The binder covers a patch of strands and neighbouring loops on a spore coat protein from Bacillaceae, where aromatic and small hydrophobic side chains lie among charged ones. It is a helical minibinder of 68 residues that meets this surface mainly with its second and third helices.

Target sequence: MSKDMMESLVNKVIKINRGGPESGSGVLIGVKDDYLVLYSQNDGVVYFKNQHIKSLTESSNGKNNNGQNYSLDQLSTLDYVAPDTFEELLEDLRYQWVTINRGGPEKVEGVLHDSNGEFVALFRNEELLRLSMYHIRSISYGVSIEEEENEEEDSY

Starting binder: MKSRYERRYEEFRREVRESLPLDYIEALVDVFERLKDELSSDEELEEALDELMEAYERYVRRLRRRRQ

Folding the sequences together gives this model.
Amino acid sequence: MSKDMMESLVNKVIKINRGGPESGSGVLIGVKDDYLVLYSQNDGVVYFKNQHIKSLTESSNGKNNNGQNYSLDQLSTLDYVAPDTFEELLEDLRYQWVTINRGGPEKVEGVLHDSNGEFVALFRNEELLRLSMYHIRSISYGVSIEEEENEEEDSY
Amino acid sequence: MKSRYERRYEEFRREVRESLPLDYIEALVDVFERLKDELSSDEELEEALDELMEAYERYVRRLRRRRQ
């Protein structure tokens, strides 16, 4: 898919892929050399590698197609990184809590220990997990809005 | 004698012990313990600790903003 076509979709509500665990919906907020930046109400900022994108769908719903469900103030105050390449992104996310391949059975979470062109290493639960770069489709970092709302402060 | 990074790391661990989120804090500790095996100079460990502490503060700041 051409960079010009993807850039024309910036600030529009789009769907990445058609369904299943590899899909995502939200506002396209960035187009980088080898990945896209998507903001969704449920997941926050999520980064999708271009290599694994099979389709892009633009919403034809005219009244809210420009991300009207999100205030411009909210989008402009988002604290996120977006360097030129996915490898640089992983370097910027070192030591953050990350979620990789969100949306399906291949989802993993943990602290990003290290990365290179071959793998990403995550720590969680006293385990070091190495994921092949070829199998990484998406990444996000920090606490999702849905996870924050489900915090059990007063359950015990 | 404890080095500078060791004192800073011990202080960091004490300060974050009562903080949420526990899973993140435990994983950060695991990361730094692994880095002590992987890095050989105090300078490298000081840099890694700086980066790790900054990542923690950024995470906490984002968590507090979402609750506002």

All structures and outcomes here are computed, not measured. Each mutant is compared with the parent, the best design so far. Swaps are always in the binder, and residues numbered above 68 are the target's.

## Mutant 1

What happens when three leucines change through L20Y, L28F and L63I?

Prediction: The mutant scores below the parent. On helix 2, Phe28 keeps the target's Val111 but trades Tyr95 for Trp97. Ile63 loses Val143, and Tyr20 finds no lasting partner. The binder shifts, and Asp23 loses its salt bridge to Arg124.

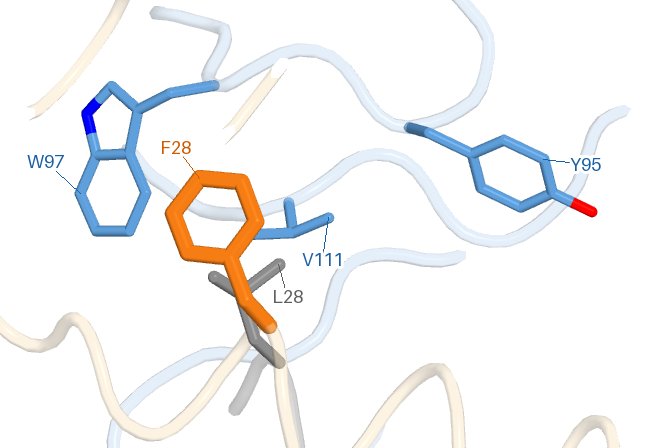
L28F near target Tyr95, Trp97 and Val111, with the old binder overlaid on the new pose (old side chain gray, new orange, target blue). Only one of the repeated predictions is pictured each time, with dashes for its possible hydrogen bonds; the discussion ignores those that don't recur across predictions.

## Mutant 2

How do L28I, L35Y and E51F fare around the target's Tyr95?

Prediction: Binding is expected to be much worse, and the binder has no reliable placement. All three original side chains rest against Tyr95. Two added rings might crowd it, but no swap is tested alone.

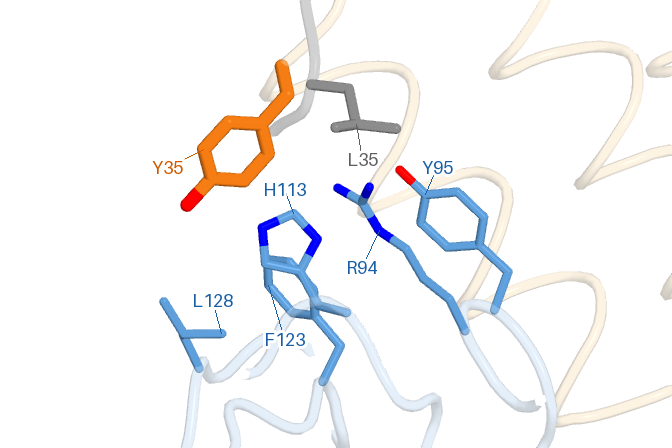
L35Y with target Tyr95, His113 and Phe123.

## Mutant 3

What follows from L20E, L52Y and Y59F?

Prediction: This mutant scores far below the parent. On helix 3, the parent's Leu52 touches Tyr95, while Tyr59 lies against Trp97, Gly142 and Val143. The swaps enlarge the first and remove a hydroxyl from the second, but the new structure is too uncertain to explain the drop.

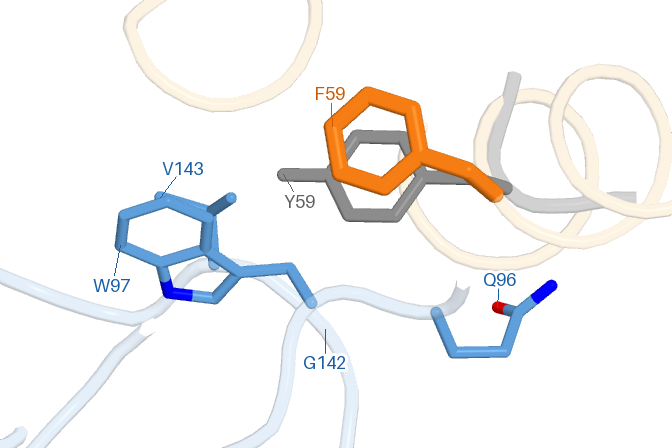
Y59F with target Trp97, Gly142 and Val143.

## Mutant 4

How does helix 2 respond to L28F, D30E and V31K?

Prediction: Modelled binding is sharply reduced, with no dependable pose. The parent's Val31 nestles among the target's Tyr95, Val111, His113 and Phe123, where burying a lysine's charge is probably costly.

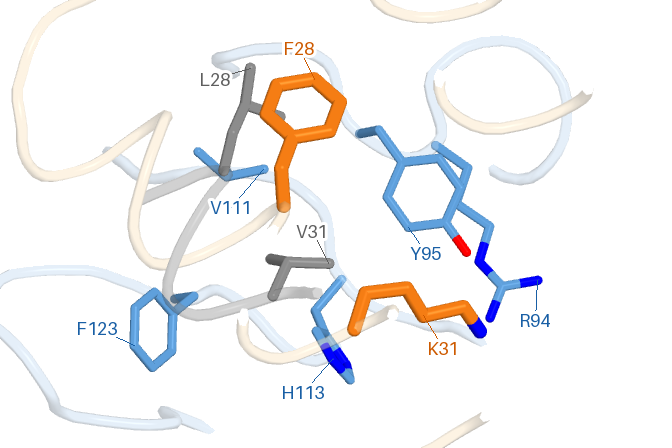
V31K and L28F with target Tyr95, Val111, His113 and Phe123.

## Mutant 5

Where do D30Y, A55H and R62M leave the design?

Prediction: It scores far below the parent and cannot be placed reliably. The small Ala55 sits against Tyr95, with its backbone hydrogen-bonded to Gln96. Histidine may fit poorly there, though replacing Asp30 beside Phe123 or Arg62 beside Tyr141 could also matter.

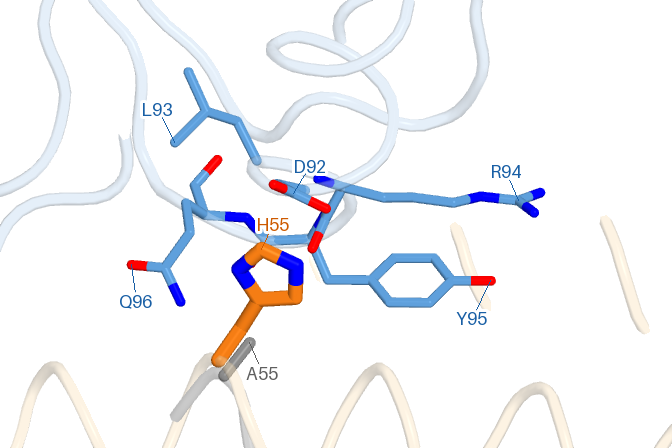
A55H overlaid on the parent's pose, with target Arg94, Tyr95 and Gln96.

## Mutant 6

Do the conservative swaps L28I, V31T and L35I make a difference?

Prediction: Computed binding is reduced. Ile28 loses Tyr95, the more polar Thr31 loses His113 and Phe123, and Ile35 loses His113. This hydrophobic patch seems sensitive to shape and polarity even at similar size.

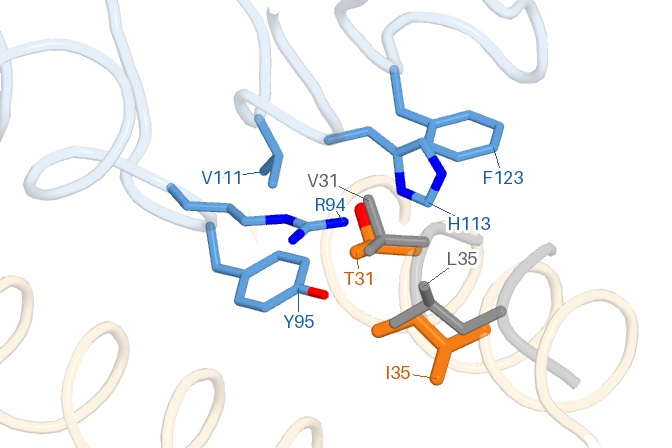
V31T and L35I with target Tyr95, Val111, His113 and Phe123.

## Mutant 7

What comes of moving charges with D30N, A55R and R62E?

Prediction: Modelled binding is essentially unchanged, so the starting design remains the parent. Arg55 stays against Tyr95 and hydrogen-bonds to the backbone of Asp92 and Arg94, so a long, flexible side chain can fit here. Asn30 retains Phe123, while Glu62 exchanges Tyr141 for Val143.

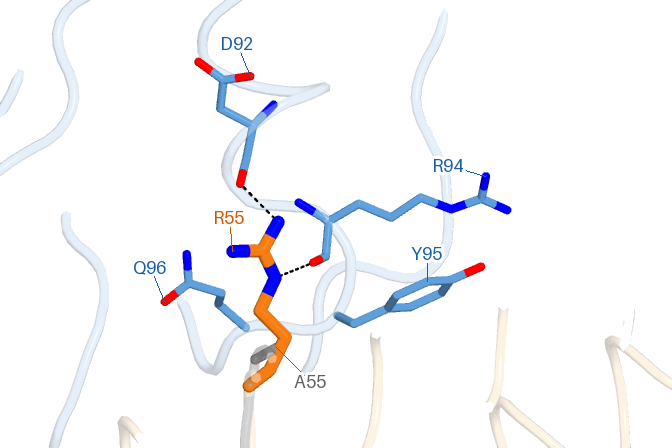
A55R with target Asp92, Arg94, Tyr95 and Gln96.

## Mutant 8

What do D23E, I25V and L63F do together?

Prediction: The mutant scores above the parent and replaces it. Glu23 preserves the Trp97 contact and Arg124 salt bridge, Val25 stays off the interface, and Phe63 lies on Tyr141 and Gly142 where leucine touched Val143. The binder shifts, bringing Pro21 to Val143 and letting Tyr24 hydrogen-bond to Trp97's backbone. This reseating may explain the gain, which belongs to the swaps jointly.

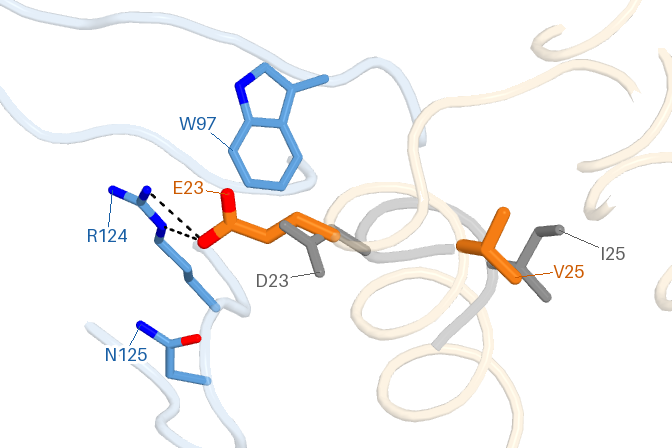
D23E and I25V with target Trp97, Arg124 and Asn125.

## Mutant 9

How does helix 3 take E51R, L52M and Y59H?

Prediction: Computed binding is improved, and all three swaps carry forward. Arg51 and Met52 still touch Tyr95, although Glu51's salt bridge to Arg94 is gone. His59 reaches Val143 as well as Gly142, and Ala55 now packs against Gln96. The added packing may outweigh the lost charge pair.

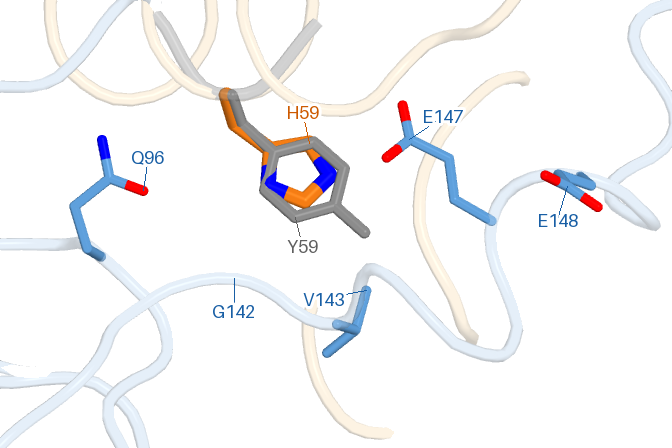
Y59H with target Gln96, Gly142 and Val143.

## Mutant 10

What if V31I and R34Y accompany the reversal H59Y?

Prediction: The mutant scores about level with the parent, which stays. Ile31 keeps valine's partners, while Tyr34 adds Leu128 and removes a positive charge near the target's Arg130. Losses may offset this: Tyr59 leaves Val143, Leu28 leaves Val111, Leu35 leaves Tyr95, and Glu38 no longer bonds to His113.

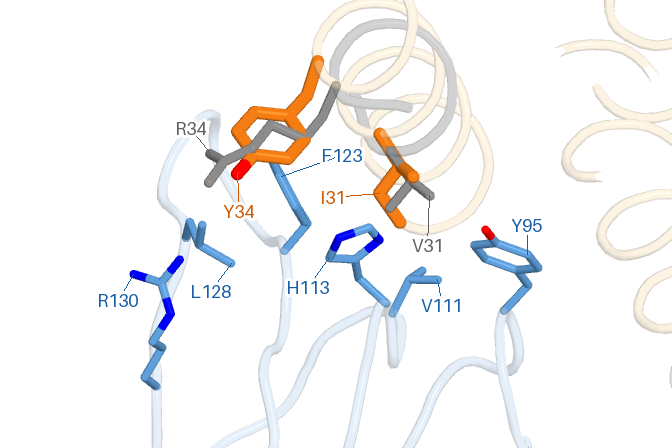
V31I and R34Y with target His113, Phe123, Leu128 and Arg130.

## Mutant 11

Which way do R34V, L35E and R58Q move the design?

Prediction: It is expected to bind worse. Glu35 gains a salt bridge to Arg94 and hydrogen bonds to Tyr95 and His113. However, Val34 and Glu38 lose their His113 contacts, and Gln58 gives up arginine's hold on Val81 and the Asp92 backbone. The new polar bonds apparently do not compensate.

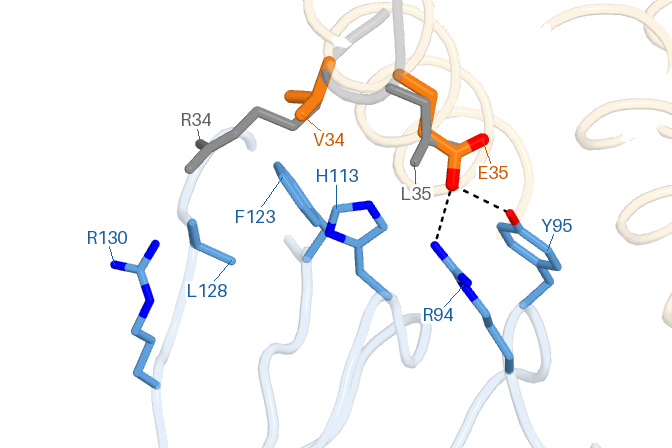
L35E and R34V with target Arg94, Tyr95, His113 and Phe123.

## Mutant 12

What is the effect of L35Y, A55L and R64K?

Prediction: Modelled binding is greatly reduced. Tyr35 adds hydrogen bonds to Arg94 and Tyr95, but Leu55 lacks alanine's backbone bond to Gln96. Lys64 stays off the target. The binder shifts and loses hydrogen bonds from Glu38 and Arg58, suggesting that the bulk around Tyr95 displaces it.

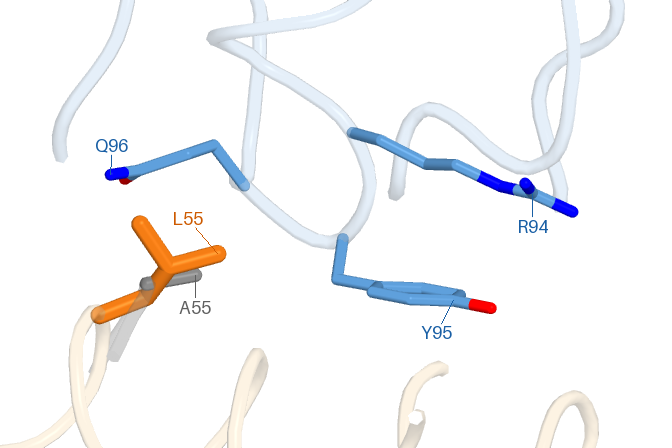
A55L with target Arg94, Tyr95 and Gln96.

## Mutant 13

How about V31F with R64K and R67N?

Prediction: The mutant scores far below the parent, and no trustworthy pose emerges. Neither arginine has a steady target partner in the parent, so suspicion falls on Phe31, whose ring may overfill valine's site.

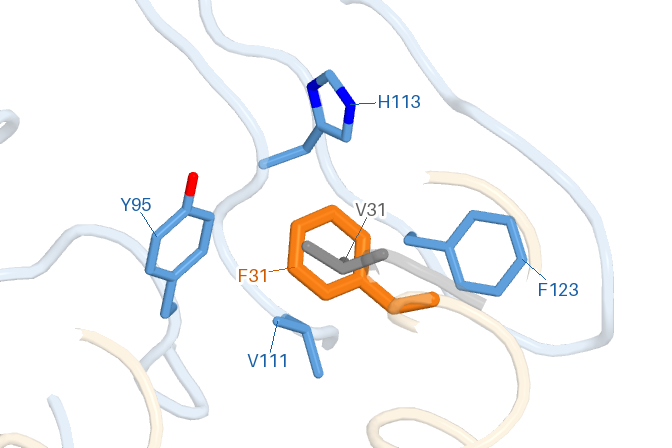
V31F with target Tyr95, Val111, His113 and Phe123.

## Mutant 14

What does the reversal M52L do alongside R65D and R67H?

Prediction: Much worse binding is expected. Leu52 still touches Tyr95, Asp65 loses a glancing contact with Glu147, and His67 gains a hydrogen bond to Glu148. These local changes hardly explain the drop, though elsewhere Tyr24 and Arg58 lose their bonds to the target's backbone.

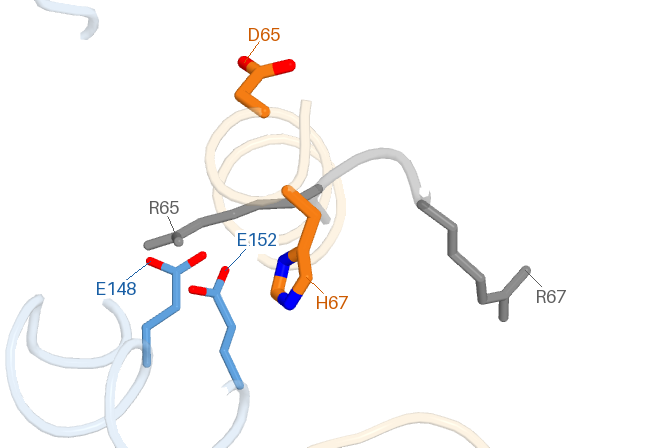
R67H and R65D with target Glu148 and Glu152, the old binder overlaid on the new pose.

## Mutant 15

How do R14K, E18Y and F63W compare with the parent?

Prediction: The mutant scores below it. Positions 14 and 18, on helix 1, remain off the interface. Trp63 only grazes Val143, whereas phenylalanine rests on Tyr141 and Gly142, and the binder shifts. The larger ring may not fit the same spot.

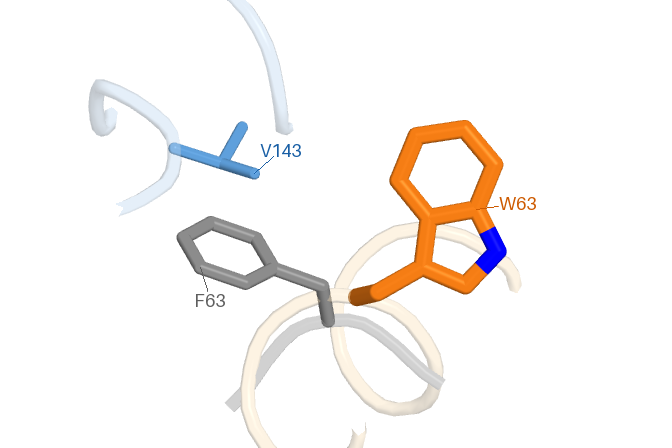
F63W with target Val143, the old binder overlaid on the new pose.

## Mutant 16

What results from V31D, E38Q and F63W?

Prediction: Computed binding is steeply reduced, leaving the pose uncertain. Asp31 would put a charge in valine's largely hydrophobic site, a likely penalty. Gln38 alters a hydrogen-bond partner of His113, and Trp63 may contribute too.

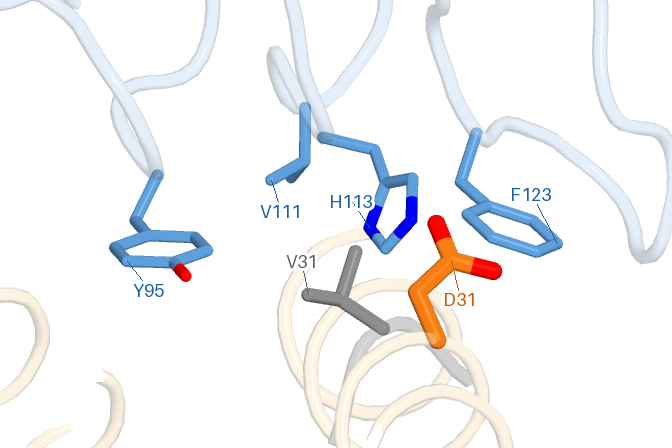
V31D overlaid on the parent's pose, with target Tyr95, Val111, His113 and Phe123.

## What the target wants

The best design is mutant 9, carrying D23E, I25V, E51R, L52M, Y59H and L63F. It is predicted to bind far better than the start, with a confidently modelled interface.

Final binder: MKSRYERRYEEFRREVRESLPLEYVEALVDVFERLKDELSSDEELEEALDRMMEAYERHVRRFRRRRQ

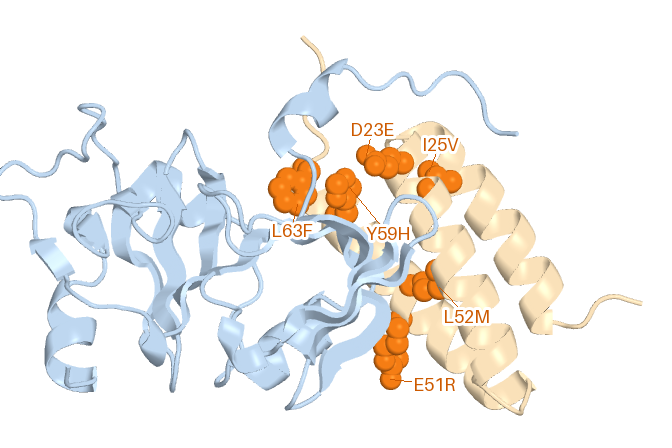
The final complex, with the target pale blue, the binder pale orange and changed side chains as orange spheres.

On helix 2, the predictions favor a compact hydrophobic residue at position 31, valine or perhaps isoleucine, flanked by Leu28 and Leu35. These cover the target's Tyr95, Val111, His113 and Phe123. Around them, an acidic residue at 23 pairs with Arg124, Tyr24 meets Trp97, and Glu38 hydrogen-bonds to His113.

On helix 3, they favor Arg51, Met52 and Ala55 against Tyr95, with arginine apparently tolerated at 55. Arg58 reaches the target's backbone, while the rings of His59 and Phe63 cover Tyr141 through Val143.

They disfavor charged, polar or aromatic residues at 31, the replacements tried at 28 and 35, histidine or leucine at 55, and tryptophan at 63. Because every swap comes in a group, each of these preferences is an inference.